The target is the type II toxin-antitoxin system HicB family antitoxin from Photobacterium kishitanii.

Target sequence: MKYLYPVAIELGDEKTAYGVCFPDLDGCFTAGDTYDEALINAPDAIDMYLEDLADNGKTPPIPTKIEAHINDPEYVVFLWSIIEIDVSPYMGGQ

Starting nanobody, numbered sequentially along the chain: EVQLVESGGGVVQPGGSLRLSCVASRIEIEKTMMAWYRQTPGNQRDWLATIFASGFARYADSVKGRFTVSRDNAKNTVYLQMNSLRPEDTALYYCRDYKDSYWGQGTLVTVSS

The two are predicted to dock like this:
Amino acid sequence: MKYLYPVAIELGDEKTAYGVCFPDLDGCFTAGDTYDEALINAPDAIDMYLEDLADNGKTPPIPTKIEAHINDPEYVVFLWSIIEIDVSPYMGGQ
Amino acid sequence: EVQLVESGGGVVQPGGSLRLSCVASRIEIEKTMMAWYRQTPGNQRDWLATIFASGFARYADSVKGRFTVSRDNAKNTVYLQMNSLRPEDTALYYCRDYKDSYWGQGTLVTVSS
Repeated sequence: MKYLYPVAIELGDEKTAYGVCFPDLDGCFTAGDTYDEALINAPDAIDMYLEDLADNGKTPPIPTKIEAHINDPEYVVFLWSIIEIDVSPYMGGQ
Repeated sequence: EVQLVESGGGVVQPGGSLRLSCVASRIEIEKTMMAWYRQTPGNQRDWLATIFASGFARYADSVKGRFTVSRDNAKNTVYLQMNSLRPEDTALYYCRDYKDSYWGQGTLVTVSS
């Protein structure tokens, strides 16, 4: 079973981190020293977050659609992508 | 190594306010993500708020509208303004940058009548 999570990446530069957040995953964050590194780190951050939820008896949040977020003025400096995650390992007791 | 020192905790009545401080050294707080967590005895640390390099901030639902993360780059200090405090906000409060597994001593907030 696979979920598609929107991911927002704030652009950094050579001295400033590229911060990553996920509108559907409160408290799930990562970053990179480059855009590519931030994007590569994102799936691992989601897996760790979902594993922690599962350890506390919680199932993966149902993703929202990216269209709900792309016009949000709080995210104006962010670039958007979608990350596919196999959520089967985190689906309660499995 | 990065050092983060929390302060500003204390005893406050329900409905009251406190401002916590996190003074950082060997890291430029405006160039990274900084976050606040809290912990009660016997429980995992709960995420409260994150501030990005640009100043964009995210909040846990339990504190949204009551807590505000901010920073003073000249003092290399991150703040957590806590308003409308409730007894369930009683905890040790910690700050972190996103790269470190460092957990300092924290600062204790007690909300009691």

All structures and effects on binding described here are computational predictions, and none has been measured.

The first variant, F52W/R58L, is predicted to be harmful relative to the starting nanobody, which serves as the reference. Both positions lie in CDR2. The binder's F52 rests against target E10, G19, V20, C21, F29 and F78, and the larger tryptophan keeps all of these except V20. The binder's R58 forms a salt bridge with target D26, hydrogen-bonds to the F22 backbone and lies against F29, whereas leucine reaches only C21. Either a poorer ring fit or the loss of the arginine's contacts could be responsible, and neither change is kept.

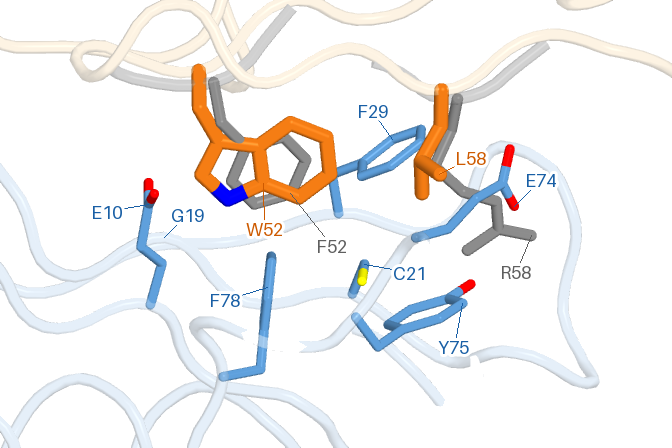
The F52W/R58L changes among target E10, G19, C21, F29 and F78, with old side chains in gray, new ones in orange and target residues in blue. In every panel, a dashed line is a polar contact in that particular model; a bond that most other predictions lack is treated as absent in the text.

K31A, in CDR1, is predicted to be harmless. Removing the lysine side chain ends its contact with target K15, but the hydrogen bond to target A17 survives, as it joins the two backbones. Elsewhere, binder Y98 shifts from target A31 to F29. The lysine appears to contribute little, and with nothing gained the reference stays as it is.

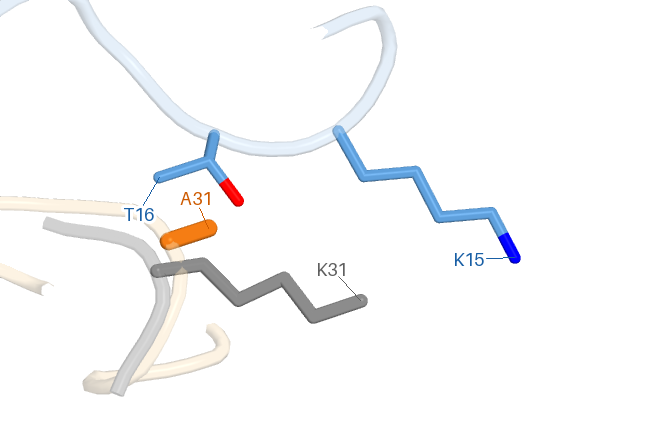
Binder change K31A beside target K15 and T16.

The CDR2 change F56Y leaves predicted binding about where it was. Phenylalanine lies against target E74, Y75 and F78; tyrosine retains E74 and F78 but gives up Y75, while binder Y98 again moves from target A31 to F29. This patch seems to accept either aromatic ring without rewarding the hydroxyl, so F56 is retained.

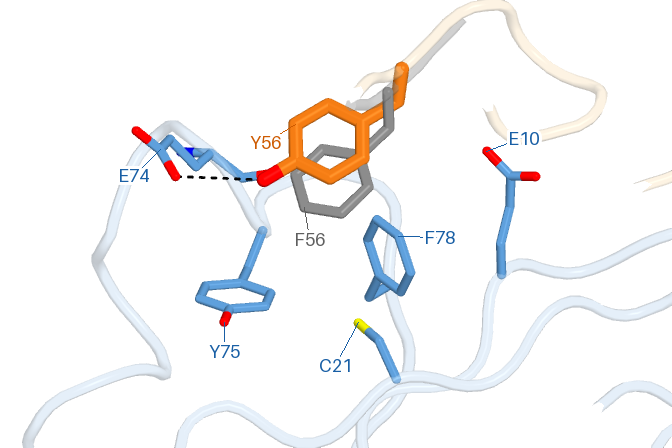
Binder change F56Y with target E74, Y75 and F78.

R58K is predicted to be harmless. The arginine's salt bridge to target D26 and its hydrogen bond to the F22 backbone both disappear. Lysine instead lies along target C21 and F29 and donates a hydrogen bond to Y75. A long, flexible side chain can apparently find alternative partners here, though the exchange brings no advantage and is not adopted.

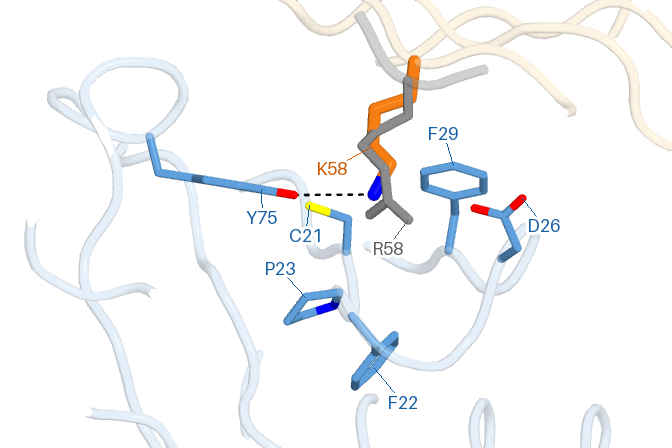
Binder change R58K amid target C21, F22, D26, F29 and Y75.

For K31E/R58Y, the predicted effect is strongly harmful. Binder E31 preserves the contact with target K15 and the backbone bond to A17. Binder Y58 trades the arginine's polar interactions for packing against target C21, F29 and Y75, and the neighbouring binder F56 loses Y75. A rigid ring may fit poorly at position 58, or the added negative charge may be unwelcome on an acidic target, but the pair does not separate these explanations. Both changes are discarded.

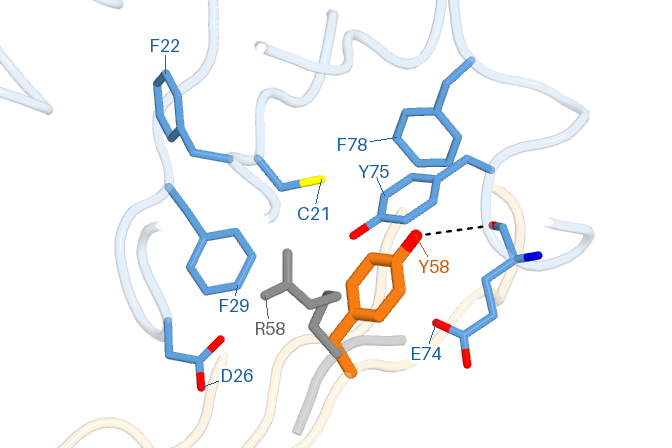
Binder change R58Y with target C21, D26, F29 and Y75.

A53K, in CDR2, has an essentially neutral predicted effect. The alanine only grazes target E10 and T16. Lysine packs against both, forms a salt bridge and a backbone-mediated hydrogen bond with E10, and reaches the main chain of target L11 and A17. These contacts do not explain the lack of gain, although the cost of desolvating and ordering a lysine may offset them. The reference keeps its alanine.

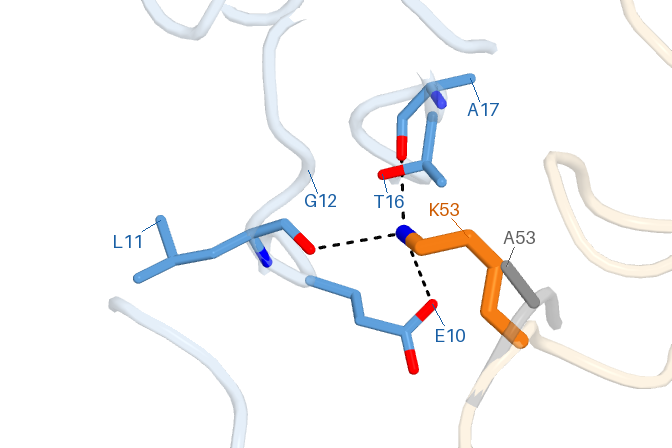
Binder change A53K near target E10, L11, T16 and A17.

With R58M, the prediction is a harmless substitution. Methionine lies against target C21 and F29 without the arginine's bonds to D26 and F22, and binder F56 loses touch with target Y75. Positive charge therefore appears dispensable at position 58. Arginine, lysine and methionine share a flexible, unbranched chain that reaches target F29, which may be the more relevant property. The reference is unchanged.

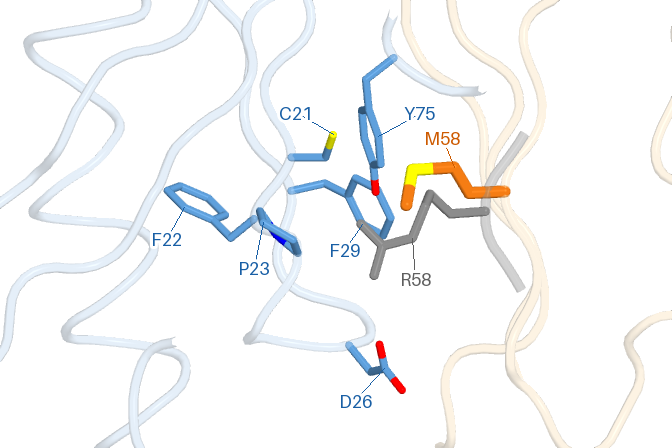
Binder change R58M alongside target C21, F22, D26 and F29.

F52T is predicted to be harmful. Threonine offers a hydrogen bond to target E10 but surrenders the ring's packing across E10, G19, V20, C21, F29 and F78. CDR1 also adjusts: the backbone bond to target A17 passes from binder K31 to E30, and binder M33 leaves target T30. Because the change is made alone, it points directly to the value of F52, probably as a cover for this largely nonpolar surface. The phenylalanine stays.

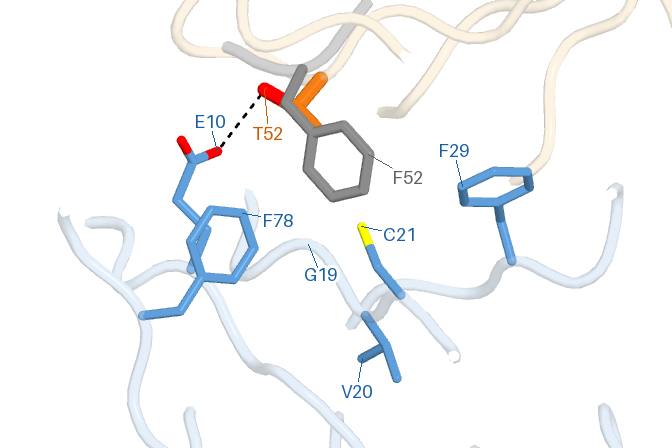
Binder change F52T facing target E10, G19, V20, C21, F29 and F78.

The combination K31A/R58K is harmless in the prediction, as each change is separately. Binder A31 touches target T16 in place of K15 and maintains the backbone bond to A17. Binder K58 again exchanges the bonds to target D26 and F22 for one to Y75, while resting on C21 and F29. Together the two tolerated changes yield no benefit, and the variant is set aside.

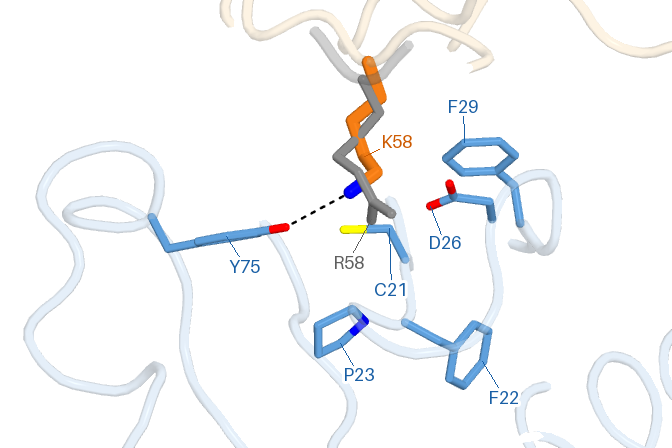
The R58K component of the pair, with target C21, D26, F29 and Y75.

S54K, in CDR2, makes no appreciable difference to predicted binding. Serine hydrogen-bonds to target E10 through both its backbone and its side chain. Lysine keeps the backbone bond, lies against E10 and bonds to the main chain of target L11. As at position 53, placing a positive charge near this glutamate brings no evident reward, and serine is retained.

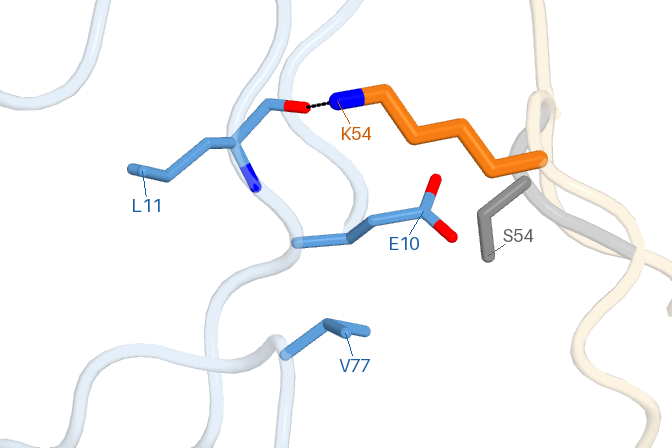
Binder change S54K next to target E10, L11 and V77.

Y98I, in CDR3, is predicted to be helpful. Tyrosine contacts target A31, whereas isoleucine settles against target F29 and T30. The adjacent binder K99 takes up the contact with A31, and binder M33 loses its contact with T30. A compact, branched aliphatic side chain plausibly fits this stretch better than a long phenolic one. Merely reaching F29 is unlikely to be the whole reason, since tyrosine does so in several neutral variants. This variant becomes the reference.

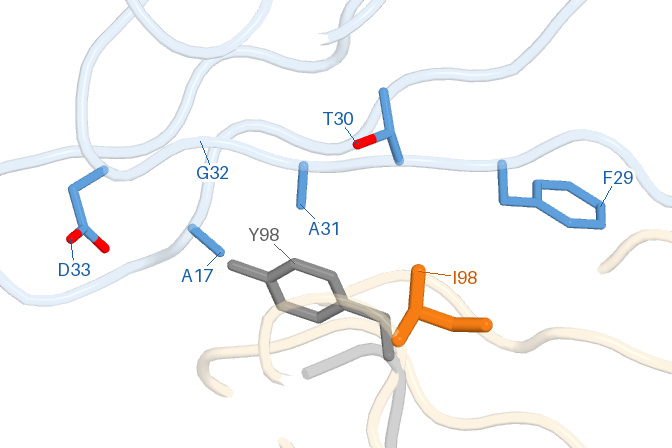
Binder change Y98I beside target F29, T30 and A31.

Made on that background, F52N/K99N is predicted to be severely harmful. Binder N52 touches and hydrogen-bonds to target E10 but abandons the rest of the phenylalanine's patch, and binder F56 loses target E74, Y75 and F78. In CDR3, K99 lies against target A17, A31 and D33 and forms a salt bridge with D33, while asparagine keeps only A31. The loss of aromatic packing echoes F52T and the missing salt bridge may compound it, although their shares cannot be separated. Neither change is carried forward.

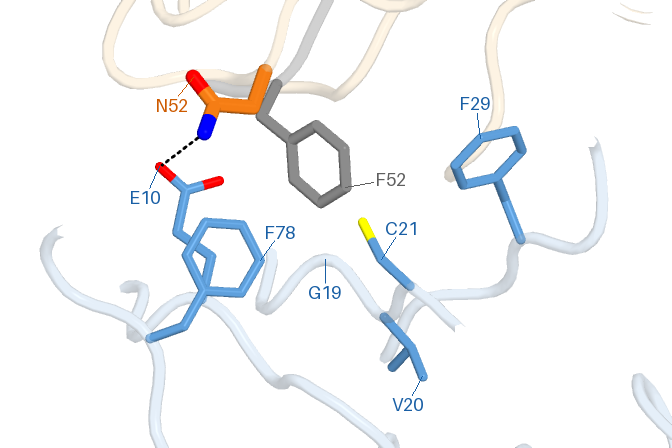
Binder change F52N with target E10, G19, C21, F29 and F78.

K31Y/T50F has a large harmful effect on predicted binding. Binder Y31 keeps the lysine's contacts with target K15, T16 and A17 and adds a hydrogen bond to K15. In CDR2, T50 touches target F29, and phenylalanine extends to C21 as well. Around it, binder A35 gains contact with F29, but binder F52 and R58 lose theirs, and M33 leaves target G19. This suggests that a bulky residue at position 50 displaces its neighbours, though a contribution from Y31 cannot be excluded. The reference stands.

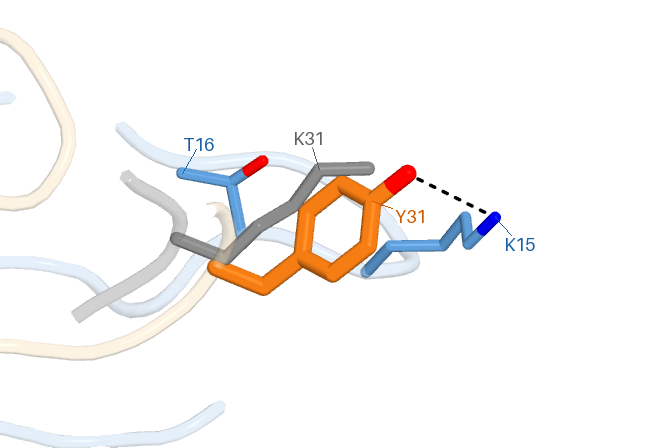
Binder change K31Y near target K15 and T16.

The pair A57T/K99R is predicted to be harmless. Position 57, in CDR2, makes no persistent contact with the target as either alanine or threonine. At binder position 99, arginine preserves the salt bridge with target D33 and the packing against A17 and A31, although it no longer packs against D33 itself. Either basic residue seems adequate here, and the variant is not adopted.

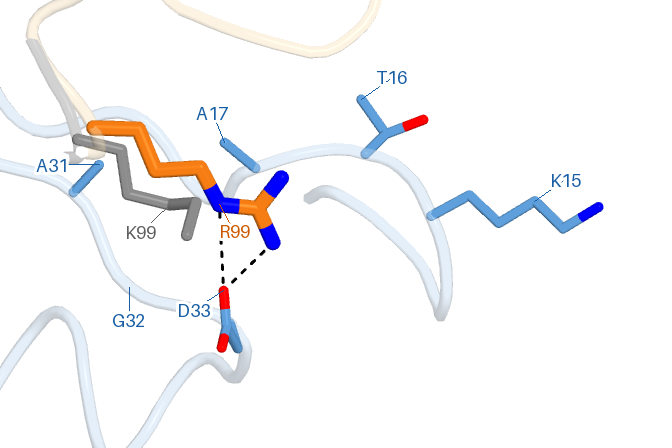
Binder change K99R with target A17, A31 and D33.

For M33L/R58K, the predicted effect is helpful. In CDR1, leucine touches the same target residues as methionine, G19 and F29. At binder position 58, the reference arginine now contacts target F29 and hydrogen-bonds to Y75; lysine does both but moves the salt bridge from target D26 to E74. Binder E30 takes over from K31 the contact with target T16 and the backbone bond to A17, and binder A53 also meets T16. Since R58K is neutral earlier, the less flexible leucine may be responsible, but M33L is never tested alone and the E74 salt bridge is new. Both changes enter the reference.

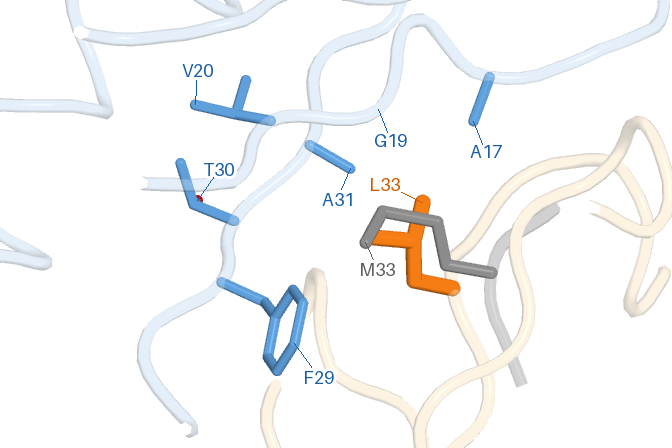
Binder change M33L among target G19, V20, F29 and T30.

T50R is predicted to be very harmful. Threonine sits against target F29, but with arginine no reliable arrangement of the complex emerges, so there are no new contacts to interpret. A long, charged side chain is probably hard to accommodate in this closely packed, nonpolar region, consistent with the crowding inferred for T50F. Threonine is retained.

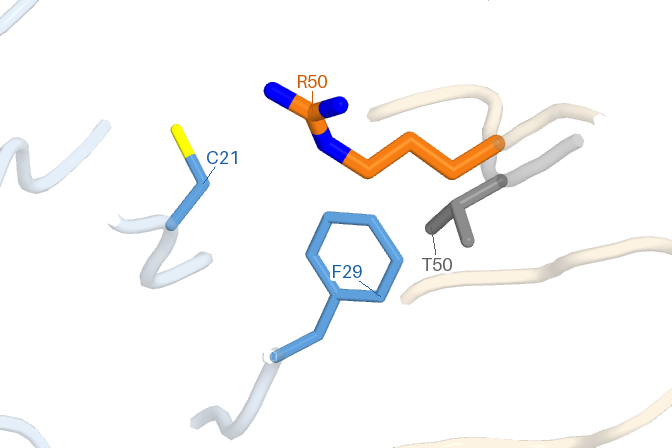
Binder change T50R with target C21 and F29.

The best design overall thus carries M33L/R58K/Y98I. It is predicted to bind far better than the starting nanobody, and its interface is modelled with confidence.

Final sequence: EVQLVESGGGVVQPGGSLRLSCVASRIEIEKTLMAWYRQTPGNQRDWLATIFASGFAKYADSVKGRFTVSRDNAKNTVYLQMNSLRPEDTALYYCRDIKDSYWGQGTLVTVSS

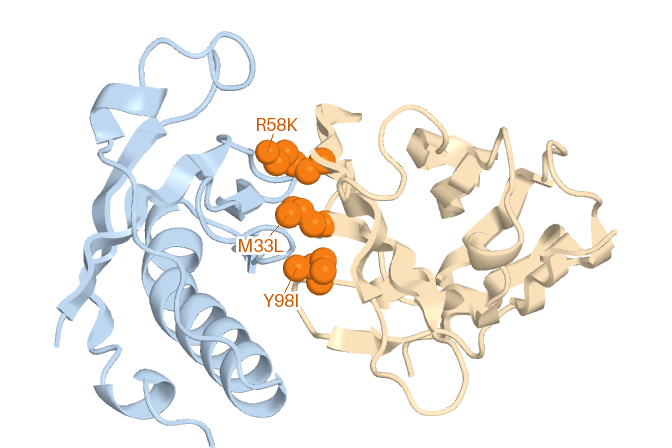
The whole final complex, with the target in pale blue, the binder in pale orange and the side chains that differ from the start as orange spheres.

The predictions favor a binder that surrounds target F29 and covers the adjoining G19 to C21 strand with closely fitted, mostly nonpolar side chains. On the binder, this means phenylalanine at 52, a small residue such as threonine at 50, and aliphatic residues at 98 and 33, with the clearest evidence of gain for isoleucine at 98. Framework W47 adds contacts with target D26, G27 and F29, though it is never varied, and either phenylalanine or tyrosine at binder position 56 covers target E74 and F78. Position 58 suits a long, flexible side chain that reaches F29, and position 99 suits a basic one facing target D33. A CDR1 backbone bond to target A17 and a hydrogen bond from binder position 54 to target E10 accompany this core.

The predictions argue against small polar residues at binder position 52 and large residues at 50. Tryptophan at 52, leucine or tyrosine at 58, glutamate or tyrosine at 31 and asparagine at 99 are also suspect, although each appears only within a harmful pair. Extra lysines near target E10 add polar contacts without predicted benefit, suggesting that this target rewards the fit of side chains around F29 more than additional bonds at the rim.